# Fitting a minibinder to a ribonuclease P protein

Our target was the ribonuclease P protein component from Synechococcus sp.: MALPRCHRLRQRDRFPALYRGGRKLSTPSLLLRWLPQAEIESVNESRFAIVISLKVHKRAVRRNRLRRRLQAALLRLRDRLRPGFDGLLTVKPGLDLDTSTSQFLQELEDLLTRAEIIHGRQ

Our starting design was this 68-residue minibinder: EEEERKDKQFMADFYISNMDDMLEEYETPYAAEAAAVKEEFIAALEDDPNMSVATQEKYFSMFKKLFQ

This is the structural model for those sequences.
């Protein structure tokens, strides 16, 4: 259920730009920072990084469970993704650790619609 | 200063998240060594909460080499 490579944001110099200057939208469990991609002459699929702090949970097994749920939710929206955006998804400390994939999907759909990164339902 | 400290904390969270992802997603004959590098990084961050991003990148480089 991991994200395909074309949707993975791995460029480390992009993260300060997103963290400091990205547009921000939030839900109860998630914060999205996003910007248009800097590559003007090529159209790439929208790319995402997921960051889950030790403050969310100290155990890696628990953080990975949350990551997998969020990745699964994002994959369900894949066909609706507009190209050309970079996004940084942060899981908020203090979230309900029992948050389901379905709740993440609802929150993620809301965030991406408000950011205009996905098309509305067809 | 407060903004620089937050940037360093964010980058540490990013590198730890990336290490977690790589340990779960990729196979390596050096998985125990990679997990140890991750734990050493976390311990070093506890000892130096103001660790420079350059030093954090050195830990991540050591980690990544175990997957090549």
């Amino acid at each position: 259920m991991a994200l395909p490579r074309c949707h993975r944001l791995r460029q480390r110099d992009r993260f300060p730009a997103l963290y400091r200057g990205g547009r921000k939208l939030s839900t109860p469990s998630l914060l999205l920072r996003w910007l248009p991609q800097a590559e003007i002459e090529s159209v790439n699929e929208s790319r995402f990084a997921i960051v889950i702090s030790l403050k969310v949970h100290k155990r890696a097994v628990r953080r990975n469970r949350l990551r997998r749920r969020l990745q699964a939710a994002l994959l369900r929206l894949r066909d609706r993704l507009r190209p050309g955006f970079d996004g940084l998804l942060t899981v908020k400390p203090g979230l309900d650790l029992d948050t389901s994939t379905s709740q993440f999907l609802q929150e993620l759909e809301d965030l991406l619609t408000r950011a205009e990164i996905i098309h509305g339902r067809q | 200063e407060e903004e620089e400290r937050k940037d360093k904390q964010f980058m540490a969270d990013f590198y730890i998240s990336n290490m977690d992802d790589m340990l779960e997603e990729y196979e390596t004959p050096y998985a125990a060594e990679a997990a140890a590098v991750k734990e050493e990084f976390i311990a070093a961050l506890e000892d130096d909460p103001n660790m420079s991003v350059a030093t954090q990148e050195k830990y991540f480089s050591m980690f990544k080499k175990l997957f090549q």

Let's look at the site. On the target, Phe15, Tyr19, Val51 and Leu88 formed a largely hydrophobic patch, while Arg20, Arg63, Arg67 and Arg68 supplied positive charge. The binder met this surface mainly through its first helix. All the structures and binding effects that follow were computed rather than measured.

## 1. Asp7 to Ser

Given Asp7 to Ser, the variant was expected to bind about as well as the starting design. In the first helix, aspartate had formed a salt bridge with target Arg20, whereas serine only grazed that residue and target Tyr19. The bridge apparently added little.

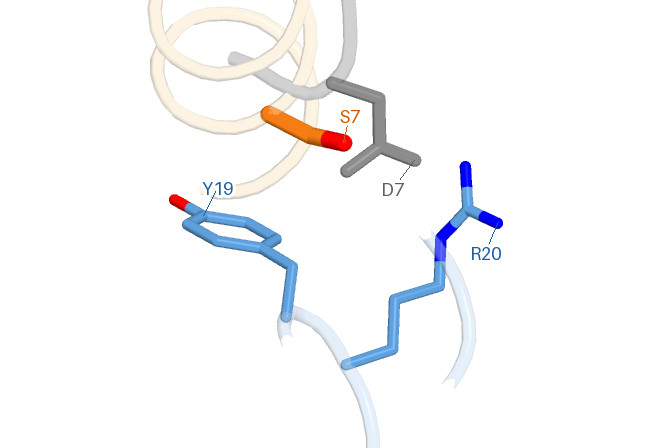
Asp7 to Ser, with the old side chain gray, the new one orange, and target Tyr19 and Arg20 blue. The close-ups each come from a single predicted structure, whose polar contacts are dashed; the text counts only contacts that most of the models share.

## 2. Glu3 to Leu

Introducing Glu3 to Leu left predicted affinity essentially unchanged. Neither side chain made lasting contact with the target from this early turn of the first helix. Elsewhere, binder Glu57 lost its hold on target Arg12, with no evident cost.

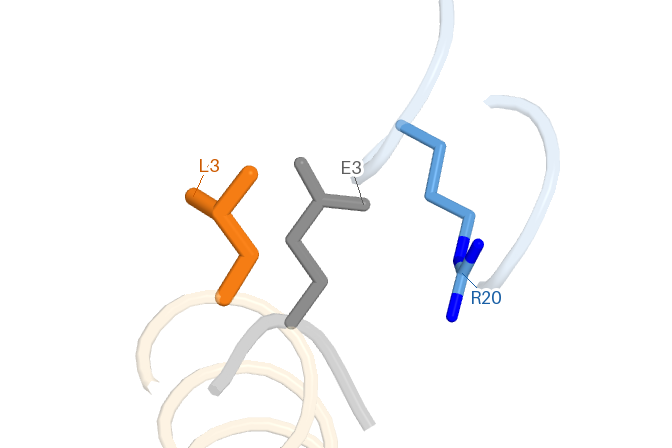
Glu3 to Leu, shown with target Arg20.

## 3. Ser17 to Glu

As for Ser17 to Glu, the binder ended up with far worse predicted binding. This first-helix serine had hydrogen-bonded to the backbone of target Ile52 and, through its own backbone, to target Arg67. The variant could not be placed reliably, which suggested little room for a longer side chain.

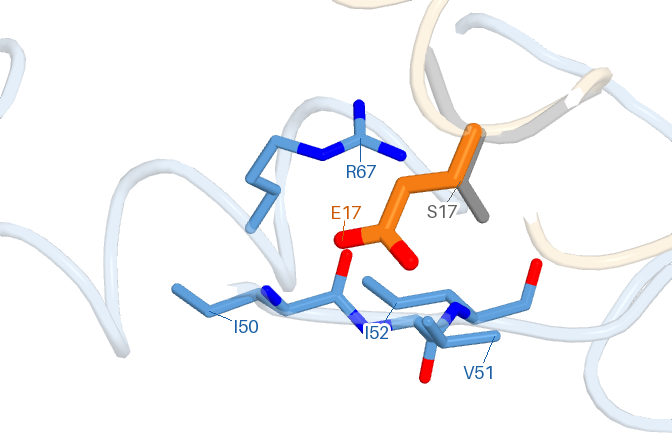
Ser17 to Glu, laid onto the earlier design's pose, with target Ile50, Val51, Ile52 and Arg67.

## 4. Phe14 to Arg and Lys38 to Phe

The variant with Phe14 to Arg and Lys38 to Phe looked like a far worse binder in the predictions. Binder Phe14 had rested against target Phe15 and Val51, while Lys38, in the second helix, sat near the like charge of target Arg63. No dependable pose emerged. Burying an arginine may have outweighed any relief from repulsion, though this trial could not separate the substitutions.

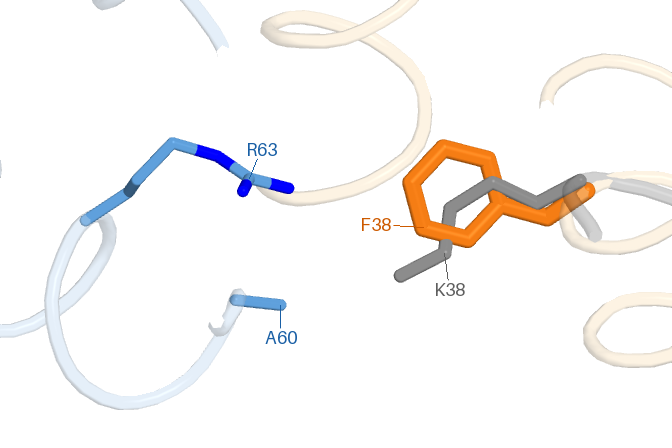
Lys38 to Phe, laid onto the earlier design's pose, with target Ala60 and Arg63.

## 5. Asp13 to Lys

Our model estimated that Asp13 to Lys greatly diminished binding. The first-helix aspartate had leaned against target Ser53 and hydrogen-bonded to it; with lysine, the binder's placement became uncertain. Reversing a negative charge plausibly suited this arginine-rich target poorly.

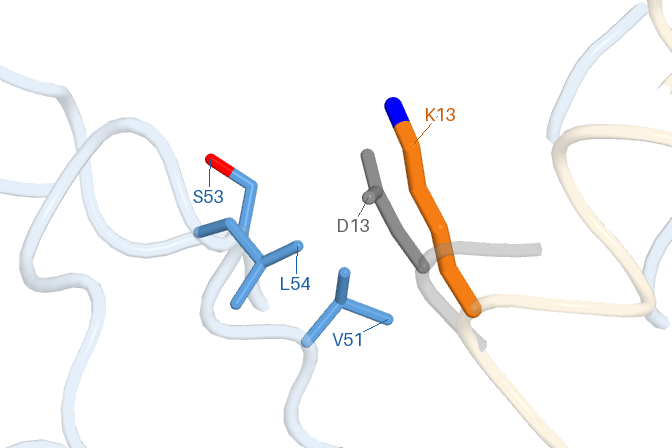
Asp13 to Lys, with target Val51, Ser53 and Leu54.

## 6. Asp13 to Thr and Asp20 to Pro

Given Asp13 to Thr and Asp20 to Pro, binding was expected to fall far short of the starting design's. The aspartates had engaged target Ser53 and Arg63 respectively, and the variant found no convincing fit. Two negative charges were gone, and proline tends to disrupt helices, so either substitution could have hurt.

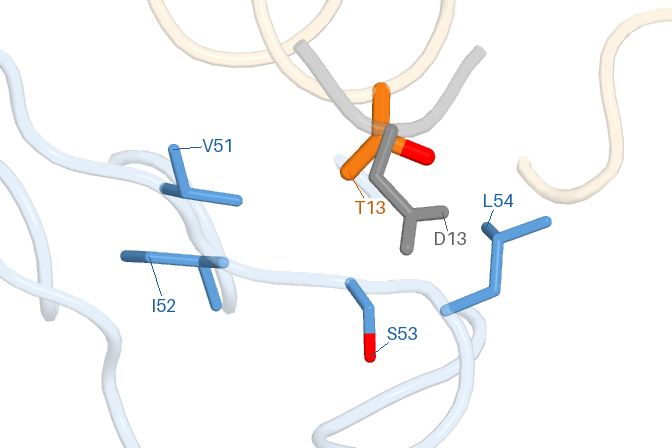
Asp13 to Thr, with target Val51, Ile52, Ser53 and Leu54.

## 7. Glu25 to Asp and Glu57 to Tyr

Introducing Glu25 to Asp and Glu57 to Tyr left modelled affinity about the same. Binder residue 25, ending the first helix, exchanged a salt bridge with target Arg8 for packing against target Ala2. In the third helix, residue 57 still touched target Arg12, with a hydrogen bond replacing its salt bridge. The new contacts may have offset the losses.

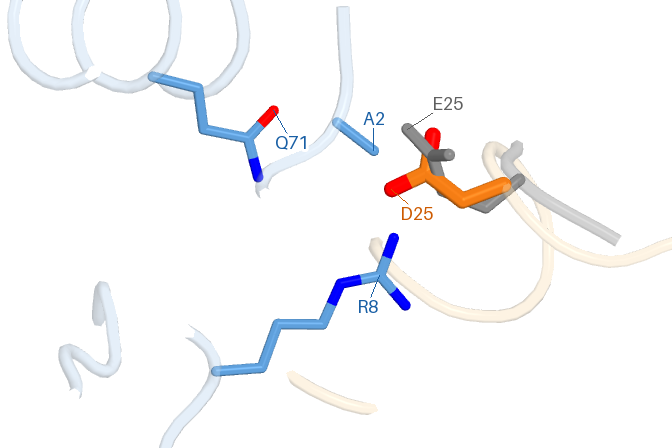
Glu25 to Asp, with target Ala2, Arg8 and Gln71.

## 8. Asp21 to Gln

With Asp21 to Gln, the binder ended up with better predicted binding and became the best design so far. Both side chains lay against target Arg67 from the first helix, so the contacts did not explain the gain. Gln21 was carried forward.

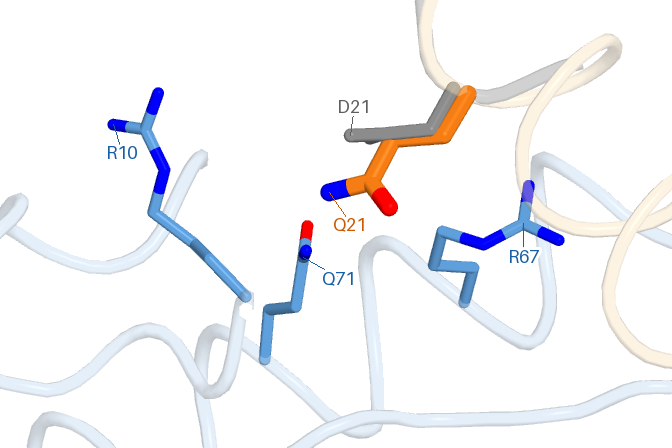
Asp21 to Gln, with target Arg10, Arg67 and Gln71.

## 9. Asp7 to Phe

The Asp7 to Phe variant looked, by prediction, like a better binder than the best design so far, and replaced it. Phenylalanine gave up the salt bridge to target Arg20 but spread across target Pro16, Tyr19 and Arg20, while binder Glu4 took over the bridge. Recall that serine had made no difference: this spot seemed to reward nonpolar bulk.

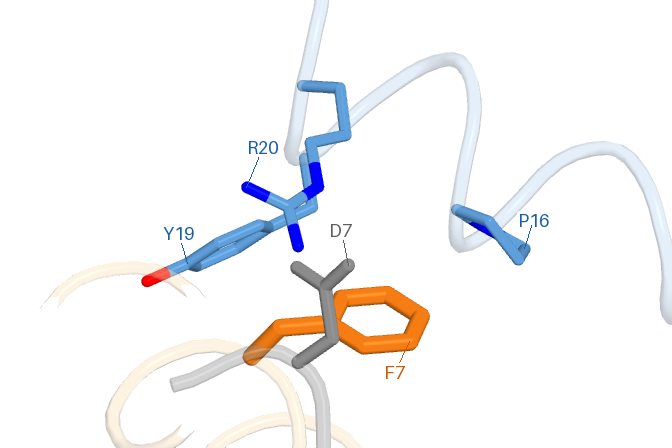
Asp7 to Phe, with target Pro16, Tyr19 and Arg20.

## 10. Glu3 to Asn

Our model estimated that Glu3 to Asn did not appreciably change binding, and it was not kept. Like glutamate and leucine before it, asparagine found no stable partner on the target.

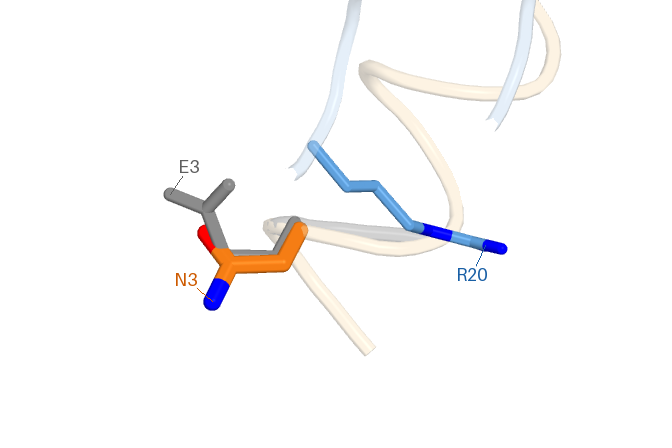
Glu3 to Asn, shown with target Arg20.

## 11. Phe14 to Arg

Given Phe14 to Arg alone, the variant was expected to bind far more weakly than the best design so far. Packing against target Phe15 and Val51 gave way to an unresolved pose. This isolated one substitution from trial 4 and suggested that the hydrophobic patch could not accommodate a long, charged side chain.

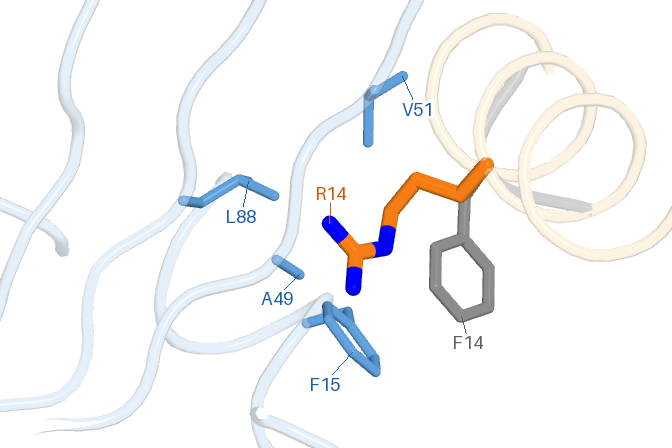
Phe14 to Arg, laid onto the earlier design's pose, with target Phe15, Val51 and Leu88.

## 12. Lys6 to Trp and Gln21 to Ser

Introducing Lys6 to Trp and Gln21 to Ser sharply decreased predicted affinity. In the first helix, tryptophan settled against target Tyr19, which lysine had only brushed, and serine retained glutamine's contact with target Arg67. Binder Phe7 lost target Arg20 and gained target Phe15. These mixed changes did not reveal which substitution was responsible.

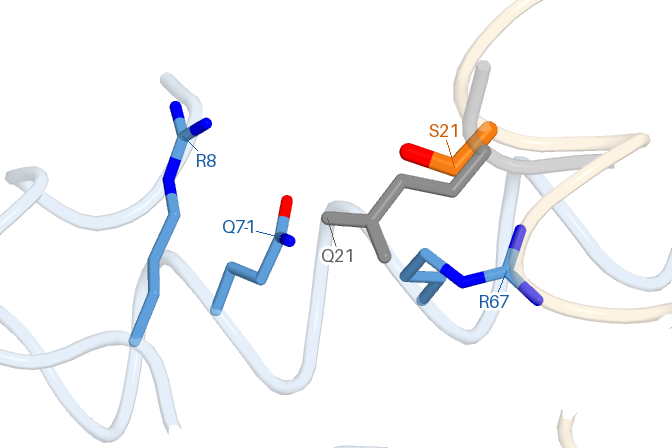
Gln21 to Ser, with target Arg8, Arg67 and Gln71.

## 13. Phe7 to Met and Asp47 to Lys

As for Phe7 to Met with Asp47 to Lys, predicted binding ended up about where it had been, and neither was kept. Methionine covered target Pro16, Tyr19 and Arg20 as phenylalanine had, consistent with a preference for nonpolar bulk. Binder residue 47, in the second helix, had no persistent target contact in either form.

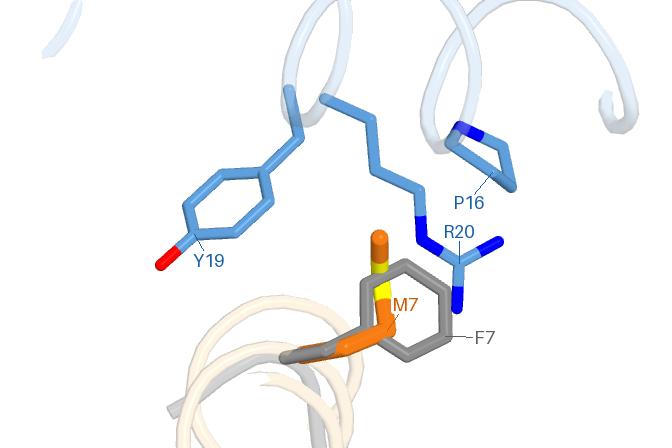
Phe7 to Met, with target Pro16, Tyr19 and Arg20.

## 14. Glu24 to Ile

The Glu24 to Ile variant looked like a worse binder in the model. Late in the first helix, isoleucine preserved packing against target Asn64 but lost both the packing and the salt bridge with target Arg68. An acidic partner for that arginine probably mattered.

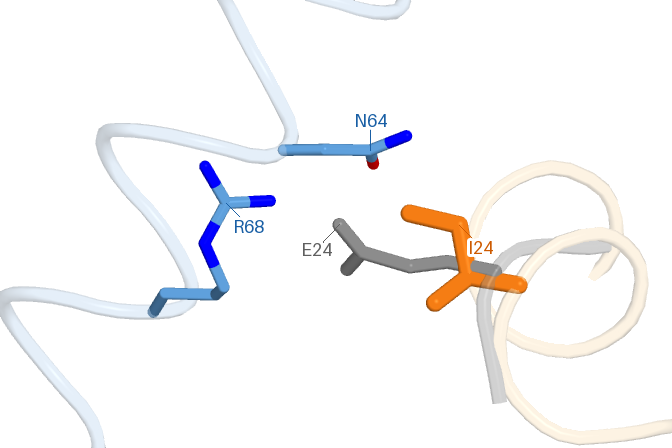
Glu24 to Ile, with target Asn64 and Arg68.

## 15. Asp20 to Leu

Our model estimated that Asp20 to Leu severely diminished binding. The first-helix aspartate had formed a salt bridge with target Arg63, and the variant had no trustworthy placement. Since leucine sits comfortably in helices, the lost charge pairing seemed the likelier cause.

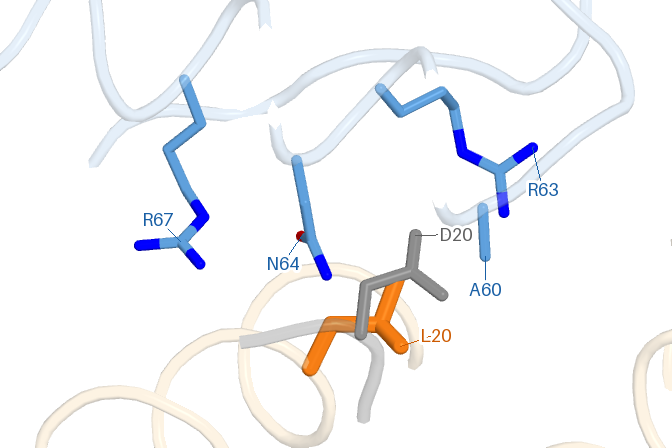
Asp20 to Leu, with target Ala60, Arg63, Asn64 and Arg67.

## 16. Phe14 to Ile and Asp20 to Trp

Given Phe14 to Ile and Asp20 to Trp, binding was expected to fall far below that of the best design so far. Isoleucine kept contact with target Phe15 and Val51 and added Leu88. Tryptophan met target Ala60 and Asn64 but forfeited the bridge to Arg63. That loss echoed trial 15, although isoleucine's share remained unknown.

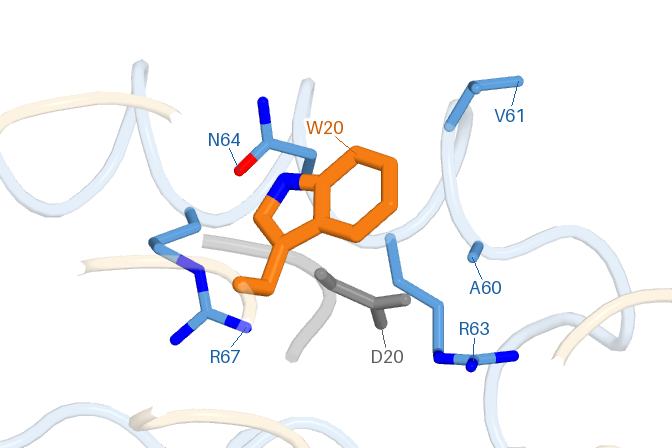
Asp20 to Trp, with target Ala60, Arg63 and Asn64.

## 17. Lys6 to Glu and Ile42 to Arg

Introducing Lys6 to Glu and Ile42 to Arg greatly decreased computed affinity. Binder residue 6 still only skimmed target Tyr19, and residue 42, in the second helix, still met target Leu54. The contacts explained little, though arginine may have been a poor neighbour for leucine on a positively charged target.

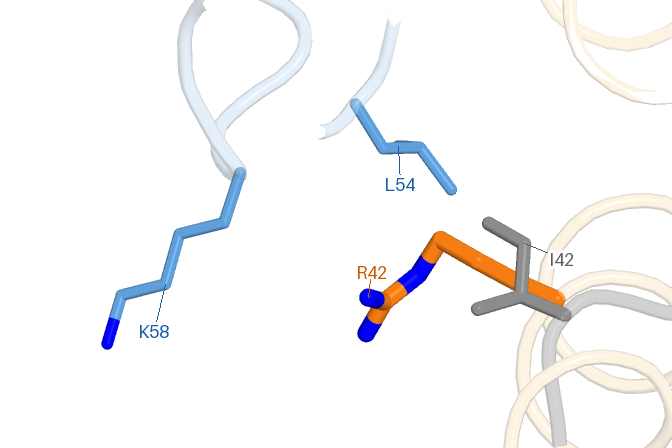
Ile42 to Arg, with target Leu54 and Lys58.

## 18. Phe14 to Val and Glu24 to Asp

With Phe14 to Val and Glu24 to Asp, the binder ended up with better predicted binding, and both were carried forward. Valine kept contact with target Phe15 but not Val51, while aspartate retained packing against target Asn64 and the bridge to Arg68. Binder Met11 now reached target Phe15 and Pro16, perhaps using vacated space, and binder Asp13 lost its hydrogen bond to target Ser53. Neither substitution could be credited alone.

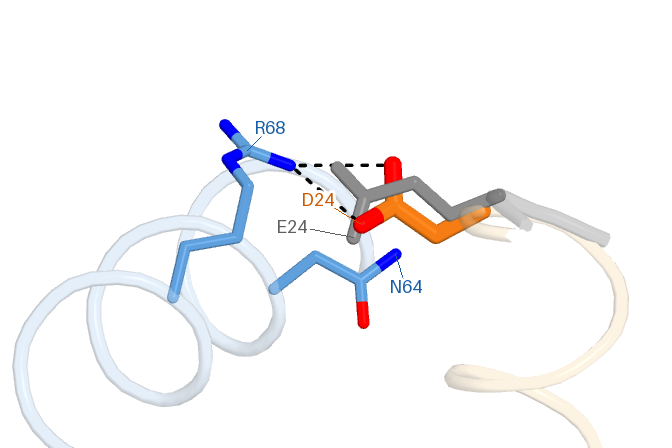
Glu24 to Asp, with target Asn64 and Arg68.

## 19. Ser17 to Met and Asp20 to Val

The variant with Ser17 to Met and Asp20 to Val looked, computationally, like a far worse binder, with no reliable pose. Serine had hydrogen-bonded to the target backbone at Ile50 and Ile52, and aspartate had paired with target Arg63. Neither nonpolar replacement offered that chemistry, so both may have contributed.

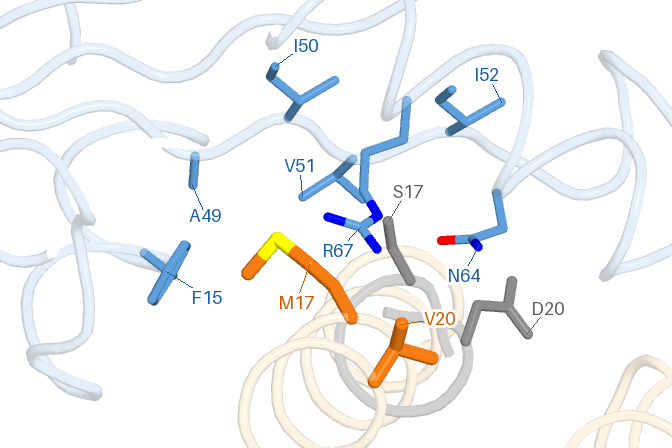
Ser17 to Met and Asp20 to Val, with target Ile50, Ile52, Asn64 and Arg67.

## What the predictions favored

The best design overall carried Asp7 to Phe, Phe14 to Val, Asp21 to Gln and Glu24 to Asp, and was predicted to bind far better than the start, with a confidently modelled interface.

Its sequence was: EEEERKFKQFMADVYISNMDQMLDEYETPYAAEAAAVKEEFIAALEDDPNMSVATQEKYFSMFKKLFQ

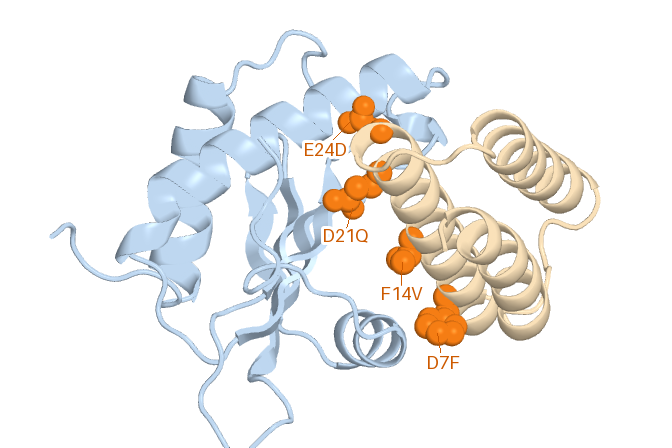
The final complex, with the target pale blue, the binder pale orange, and side chains differing from the start as orange spheres.

So what did this target want? The predictions favored a helix with a nonpolar stretch followed by a polar one. On the binder, that meant a large hydrophobic side chain at position 7 and a hydrophobic one, not necessarily large, at 14. Binder Phe10 and Met11 completed that patch, while Ile16 and Ile42 covered target Leu54.

Further along the binder, the predictions favored a small serine at 17 to hydrogen-bond with the target's backbone, glutamine at 21, and acids at 20 and 24 to meet target Arg63 and Arg68. They argued against enlarging binder residue 17, removing either acid, or placing positive charge at 13, 14 or, less certainly, 42.